# An antibody Fv against a Luteitalea DUF5666 protein

The binder covered a patch of helices and strands near the C-terminal tail of its target, a DUF5666 domain-containing protein from Luteitalea. All structures and effects on binding came from computational prediction, and none was measured.

Target sequence: MRKFMLGVAAATLAFGTGLSAETKTVSGVLVDVTCNTKQGTEKATSEGHADCAASCAKKGSPLAVANDKGIYEVTGAWTENKNAKLIEFAGHKVEATGDVTEKDGKMIIAVSSIKMAH

Starting design: VH: QVQLQQPGAELVKPGASVKLSCKASGYTFTKSYIHWVKQRPGRGLEWIGRIRVSVDITKYNEKFKSKATLTVDKPSSTAYMQLSSLTSEDSAVYYCARMQISSYGYLPYWGQGTTLTVSS VL: QAVVTQESALTTSPGETVTLTCRSSTGAVTDDHFANWVQEKPDHLFTGLIGGTSNRVPGVPARFSGSLIGDKAALTITGAQTEDEAIYFCALFYDTVWVFGGGTKLTVL

Predicted structure:
Amino acid sequence: MRKFMLGVAAATLAFGTGLSAETKTVSGVLVDVTCNTKQGTEKATSEGHADCAASCAKKGSPLAVANDKGIYEVTGAWTENKNAKLIEFAGHKVEATGDVTEKDGKMIIAVSSIKMAH
Amino acid sequence: QVQLQQPGAELVKPGASVKLSCKASGYTFTKSYIHWVKQRPGRGLEWIGRIRVSVDITKYNEKFKSKATLTVDKPSSTAYMQLSSLTSEDSAVYYCARMQISSYGYLPYWGQGTTLTVSS
Amino acid sequence: QAVVTQESALTTSPGETVTLTCRSSTGAVTDDHFANWVQEKPDHLFTGLIGGTSNRVPGVPARFSGSLIGDKAALTITGAQTEDEAIYFCALFYDTVWVFGGGTKLTVL
Repeated sequence: MRKFMLGVAAATLAFGTGLSAETKTVSGVLVDVTCNTKQGTEKATSEGHADCAASCAKKGSPLAVANDKGIYEVTGAWTENKNAKLIEFAGHKVEATGDVTEKDGKMIIAVSSIKMAH
Repeated sequence: QVQLQQPGAELVKPGASVKLSCKASGYTFTKSYIHWVKQRPGRGLEWIGRIRVSVDITKYNEKFKSKATLTVDKPSSTAYMQLSSLTSEDSAVYYCARMQISSYGYLPYWGQGTTLTVSS
Repeated sequence: QAVVTQESALTTSPGETVTLTCRSSTGAVTDDHFANWVQEKPDHLFTGLIGGTSNRVPGVPARFSGSLIGDKAALTITGAQTEDEAIYFCALFYDTVWVFGGGTKLTVL
């Protein structure tokens, strides 16, 4: 019976470590989360909303990379000081690199780097 | 028709400051960046910086960070560049140029430039 | 700081194809550099031709095209005309800042 208990413990540890630290590059438009929720991704990513994204970012509102797969809420050091580093990207196509996780049914990216996308 | 109107010339004394203007027309001013560029004979073009009009957020070339200050007046659709502590090395032609928010990464429309002369 | 290098001068003839190049001191030019080409004609007349490597500004003649060739950005004029005699500047984007090249004087004989 000792072999059965070892197998269960190993399986538990494997599930706990493999899913929470996946570094990815996510492409999309950097939007205000509130605007995307209220108006949908198509409108929130449009040219007409780029100024709203920038204004909301300047006020410290949560930002996300939005694409056809959904939104990836931006977290981590880049959000400090009311999004000071992110404001210039607001409303633009970006490539964001960072650790992607799921929390409460939504995707989160802890951004380590971001650049303007072509 | 998009236009960026700049005064043709400015004459100033060393040590003074000057505020160069760039009046935009023919498009939505707040949906743009205004870039500023310096041209000296034989020196090519130098990017000074830009301002995102809607939010007044600036970025500068490090060389110009203590020299230039970029601002906008949204009601008059006018961008400004103030140059401080003027020396003869500031004598140049200064251009403003527009980048659209939707067309990030290119500068199709330029002002005619302001010739700044810094002279005793 | 990055340095952007262009040919100082090139000579072509009407109807010929000429290619101007734009090199980065930091390595290969990519689409992330958003290469721009602007034309300066006499009396400080600047006109944007190409942005984002290959995107022609509306109204710019189709003979102007932008591309990446090897490690450089390139402006190609297919069927050069006498009015194309000008100075051509490239600009490259480096993480929120722009750097211009020294410009290429194109002569069309």

Binder residues carry a VH or VL prefix and are numbered sequentially along each chain; unprefixed residues belong to the target.

## Contacts across the CDRs

Step 1 combined VH R52L, VH S102H and VL F34I. VH R52 had hydrogen-bonded to the I87 and A90 backbones, VH S102 to E47, and VL F34 had rested against M116, A117 and H118. With these mutations, predicted affinity fell sharply. No reliable pose emerged, leaving the cause unresolved, although leucine cannot supply arginine's hydrogen bonds.

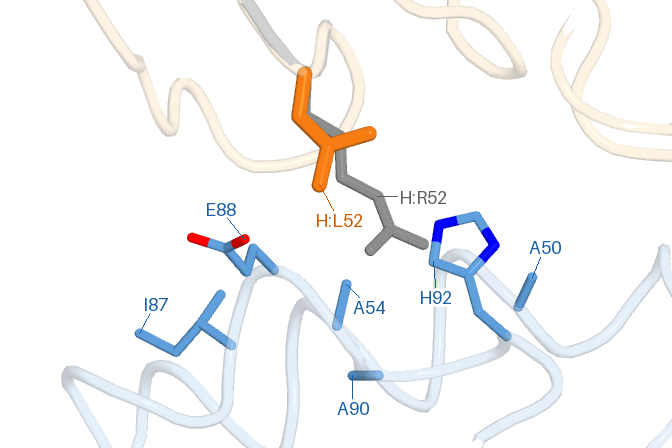
VH R52L overlaid on the earlier pose near I87 and A90, with the old side chain gray, the new one orange and target residues blue. Only one of the repeated predictions is pictured each time, with dashes for its possible hydrogen bonds; some don't hold up in repeat predictions, and the text doesn't count them.

Step 2 introduced VH Y33F, VH S102L and VL G52L. VH Y33 had hydrogen-bonded to H92 and VH S102 to E47, while VL G52 grazed H118. The working design remained by far the better predicted binder. The variant could not be placed confidently. Losing two hydrogen-bonding hydroxyls may have mattered, but neither loss was isolated.

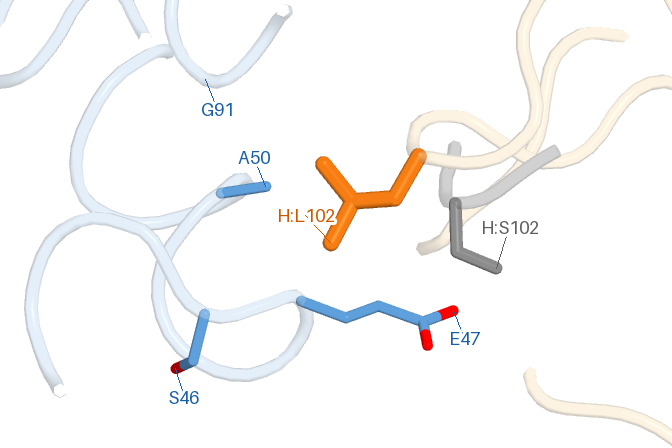
VH S102L with S46, E47, A50 and G91.

Step 3 made VH R50P, VH R52H and VL G52E. VH R50 had brushed E88, VH R52 had bonded to the I87 and A90 backbones, and VL G52 had grazed H118. The computed verdict was strongly detrimental. The binding pose was uncertain; histidine's shorter reach and proline's backbone constraints were both possible causes.

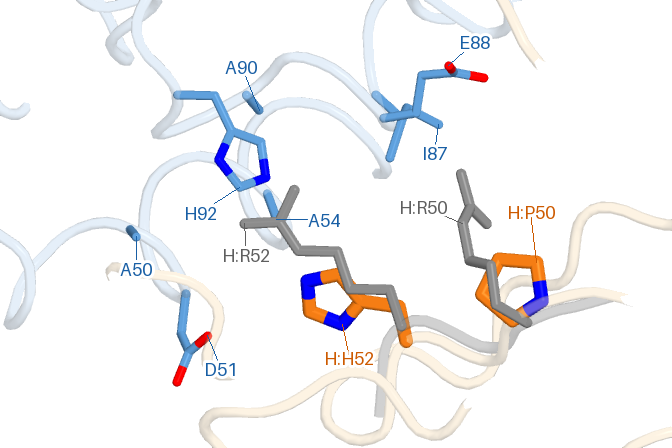
VH R52H and VH R50P overlaid on the earlier pose near D51, I87, E88 and A90.

## CDR-H2 beside I87 and E88

Step 4 was VH I57Y, in CDR-H2, where isoleucine had only skimmed K58 and I87. Once it was introduced, the modelled interaction strengthened. Tyrosine lay against I87 and E88 and hydrogen-bonded to the A84 backbone, so its larger ring and polar tip probably reached helical surface that isoleucine left uncovered. This became the working design.

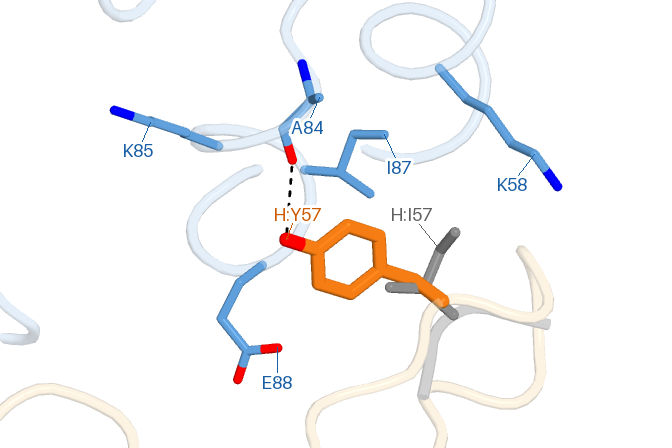
VH I57Y with K58, A84, I87 and E88.

## Around E47, H92 and the tail

Step 5, VH S102G, removed a CDR-H3 side chain that had leaned on E47. The mutation was predicted to reduce affinity. Glycine hardly reached E47, and the lost contact or a looser loop may have been responsible. Serine stayed.

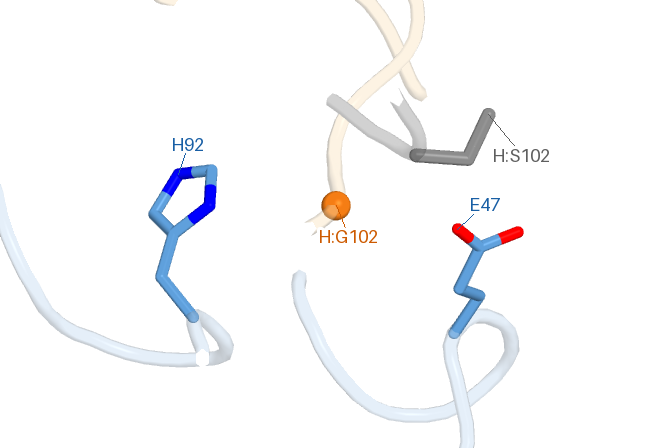
VH S102G with E47 and H92.

Step 6 tried VH Y33H in CDR-H1. The tyrosine had packed against E88 and hydrogen-bonded to its backbone and to H92. For this variant, the interface was predicted to bind much worse. Histidine kept only marginal contact with H92, and VH V55 came away from S55. The smaller ring was probably too short to reach these partners.

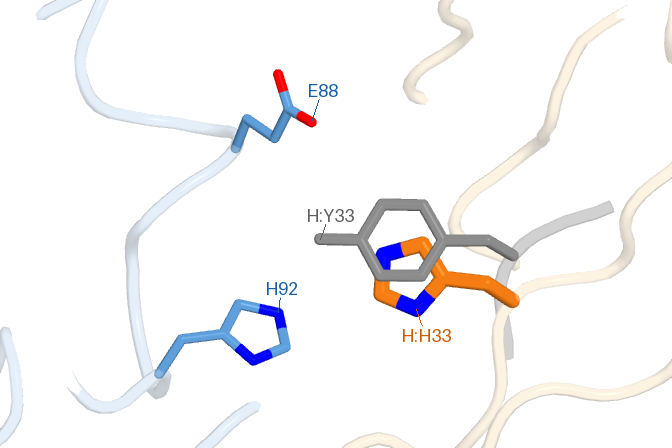
VH Y33H with E88 and H92.

Step 7, VL F34Y, added a hydroxyl to a CDR-L1 ring that had covered M116 and H118. Predicted affinity fell, and phenylalanine was retained. Tyrosine still packed on M116 and bonded to its backbone, but left H118. VH Y104 gained contact with E88, while VH R52 lost a bond to the A50 backbone. The added hydrogen bond apparently did not repay the rearrangement.

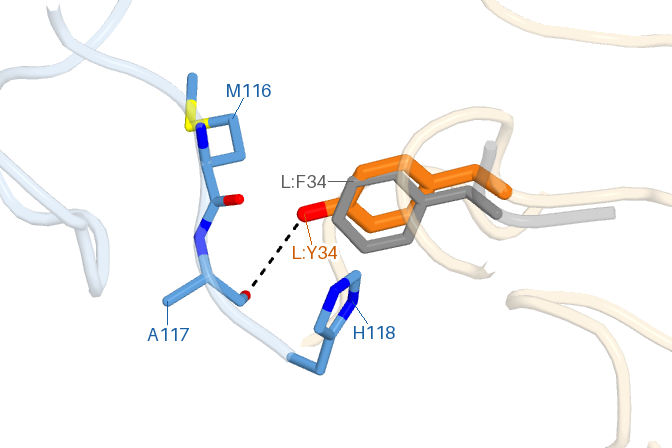
VL F34Y with M116, A117 and H118.

## The CDR3 loops and neighbouring contacts

Step 8 combined VH Y106E, VH L107D and VL Y94H, at CDR3 positions with no consistent target contact. The variant outperformed the working design in predicted binding and replaced it. The new residues made no steady contacts either. Elsewhere, VH Y104 settled against E47, and VL D32 met A117 and bonded to the H118 backbone. Backbone bonds from VH Y33 and VH R52 to E88, and from VH Y57 to A84, disappeared. An indirect effect on loop shape was plausible, but no single mutation could be credited.

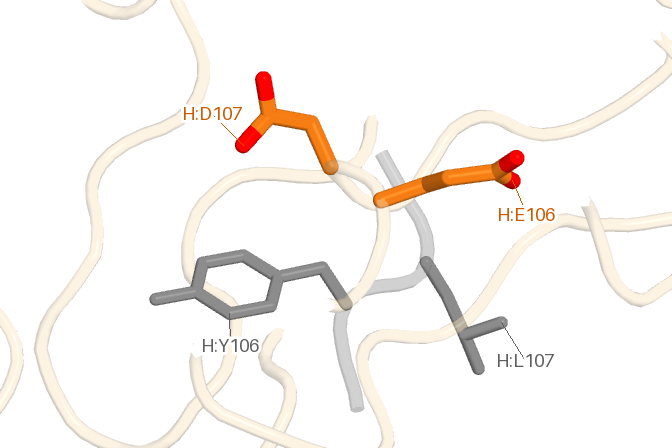
VH Y106E and VH L107D, with the old binder overlaid on the new pose and no target residue close enough to draw.

Step 9 made VH V55Y, VL D32E and VL T96R. VH V55 had nestled against A54, S55 and K58, and VL T96 against E88. VL D32, near the like-charged E95, had formed a salt bridge with K115 and contacted A117 and H118. The computed verdict was heavily detrimental. No dependable pose was found. All three replacements were larger, so crowding was one possibility.

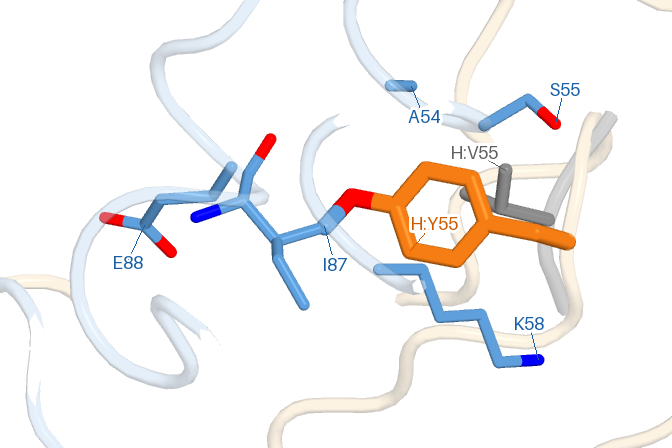
VH V55Y with A54, S55 and K58.

Step 10, VH G105D, replaced a CDR-H3 glycine that had lightly touched E47. Once it was introduced, the modelled interaction weakened greatly. Aspartate put a negative charge beside E47, and VL D32 lost contact with A117. Repulsion was the likely reason, perhaps compounded by losing glycine's backbone freedom.

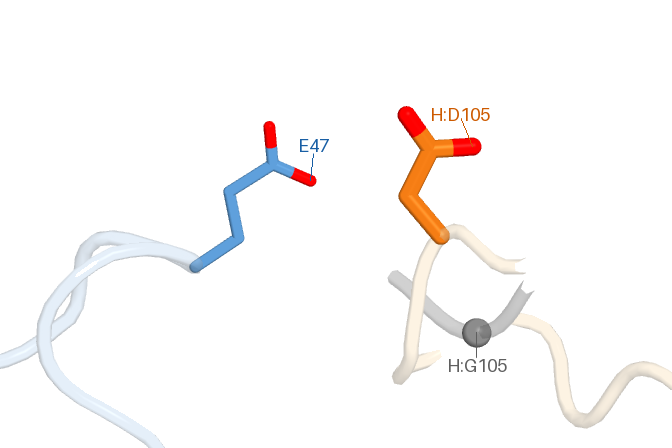
VH G105D with E47.

## The VL loops and CDR-H3

Step 11 was VL V97L, at a CDR-L3 position without steady target contact. It was predicted to be about neutral for affinity and was not kept. Leucine also stayed clear of the target. VH Y57 regained its A84 bond and VH K59 formed a salt bridge with E88, neither bringing a clear benefit.

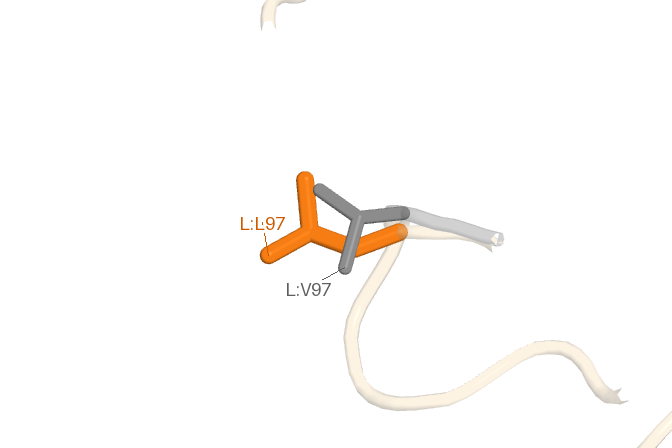
VL V97L, with no target residue close enough to draw.

Step 12 combined VH S102G, VL D31H and VL V97L. VH S102 had by then been hydrogen-bonding to H92, VL D31 lay against H118, and VL V97 had no regular partner. For this variant, the interface was predicted to bind better, and all three mutations were carried forward. VL H31 kept the H118 contact, while VH G102 had no steady one. VH K59 paired with E88 and VH Y104 reached A50, though VH R52 lost its I87 bond. Given steps 5 and 11, VL D31H was a plausible contributor, but it was never tried alone, and the glycine now sat in an altered loop.

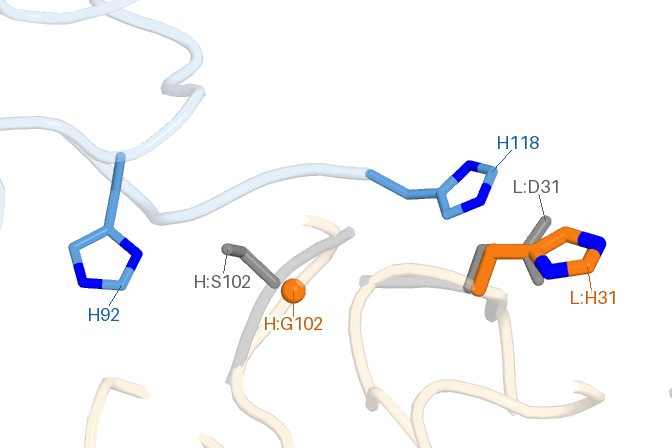
VL D31H and VH S102G with H118 and H92.

## The face around H92, I87 and E88

Step 13, VH Y33E, replaced the ring that had packed on and hydrogen-bonded to H92. Predicted affinity dropped, and tyrosine stayed. Glutamate scarcely touched H92. VH R52 regained its I87 bond, but it and VH S54 lost their polar links to D51, as did VH G105 to E47. As in step 6, a shorter polar residue seemed unable to stand in for tyrosine.

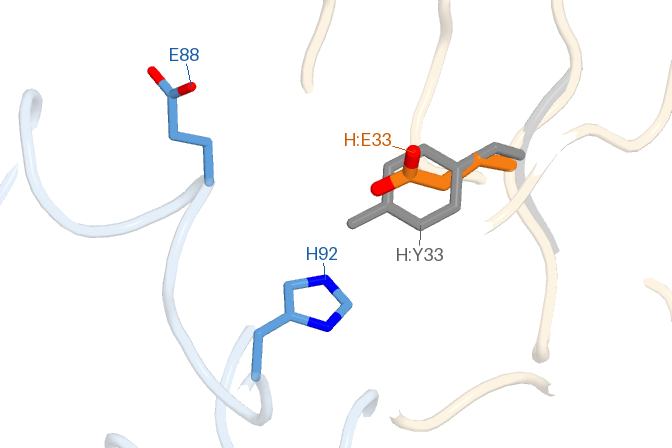
VH Y33E with E88 and H92.

Step 14 was VH Y57L, where tyrosine had covered I87 and E88 and hydrogen-bonded to E88. The working design remained the better predicted binder. Leucine preserved the packing but not the bond. Among other shifts, VH R52 traded its D51 salt bridge for an I87 backbone bond, and VL T96 left F89. Nonpolar contact alone appeared insufficient here.

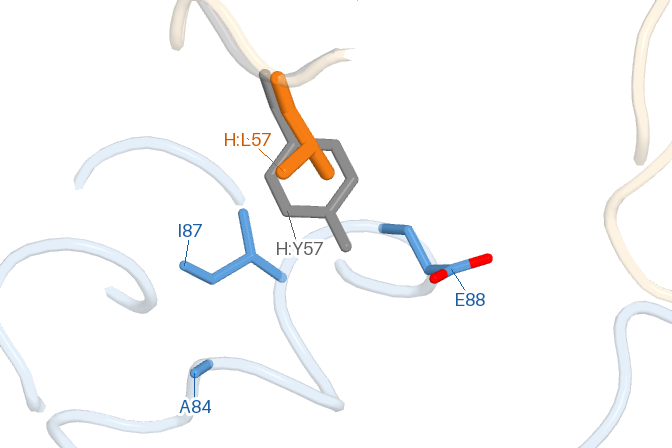
VH Y57L with A84, I87 and E88.

Step 15 restored three starting residues through VH Y57I, VL H31D and VL L97V. VH Y57 had engaged I87 and E88, VL H31 had touched H118, and VL L97 had no steady contact. The computed verdict was strongly detrimental. VH I57 reached only I87, VL D31 still met H118, and VH K59 lost its E88 salt bridge, although VH R52 gained backbone bonds to I87 and E88. Steps 4 and 14 suggested that losing tyrosine explained at least part of the decline.

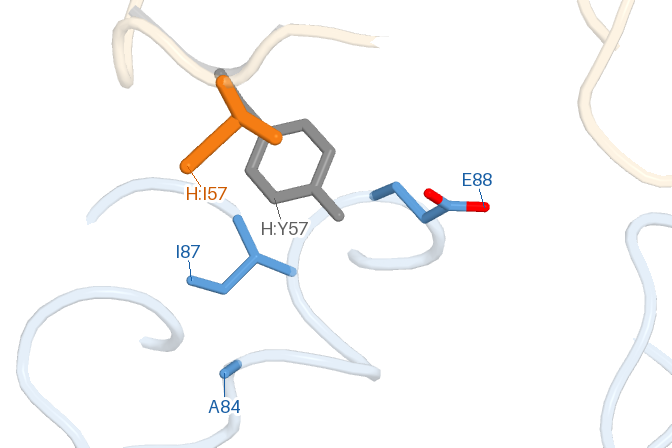
VH Y57I with A84, I87 and E88.

## The whole interface

The best design came from step 12, carrying VH I57Y, S102G, Y106E and L107D, and VL D31H, Y94H and V97L. It had a confident modelled interface and was predicted to bind far better than the start.

Its sequence: VH: QVQLQQPGAELVKPGASVKLSCKASGYTFTKSYIHWVKQRPGRGLEWIGRIRVSVDYTKYNEKFKSKATLTVDKPSSTAYMQLSSLTSEDSAVYYCARMQIGSYGEDPYWGQGTTLTVSS VL: QAVVTQESALTTSPGETVTLTCRSSTGAVTHDHFANWVQEKPDHLFTGLIGGTSNRVPGVPARFSGSLIGDKAALTITGAQTEDEAIYFCALFHDTLWVFGGGTKLTVL

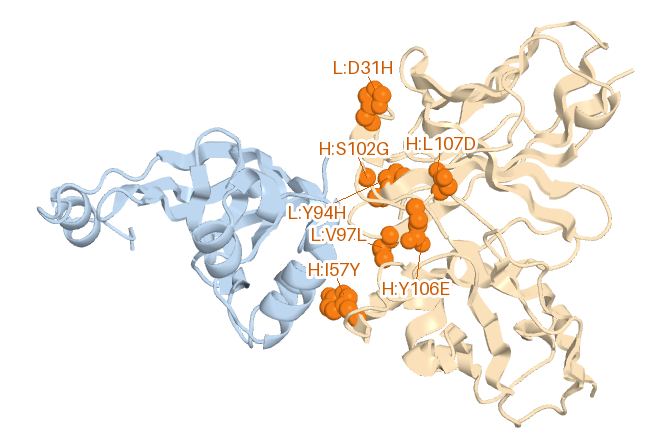
The whole final complex, with the target pale blue, the binder pale orange and side chains that differ from the start as orange spheres.

The predictions favored tyrosine at VH 33, against H92, and at VH 57, against I87 and E88, where each offered both a ring and a hydroxyl. They preferred phenylalanine to tyrosine at VL 34, over M116 to H118, and glycine to aspartate at VH 105, beside E47.

The best model also paired opposite charges: VH R52 with D51, VH K59 with E88, and VL D32 with K115. Compact VH V55 fitted against the A54 to K58 helix, and VH Y104 covered E47, A50 and H92. None of these positions was mutated alone, so their requirements were less certain. What the predictions argued most clearly for avoiding was a shorter residue at VH 33, an aliphatic one at VH 57, and negative charge at VH 105.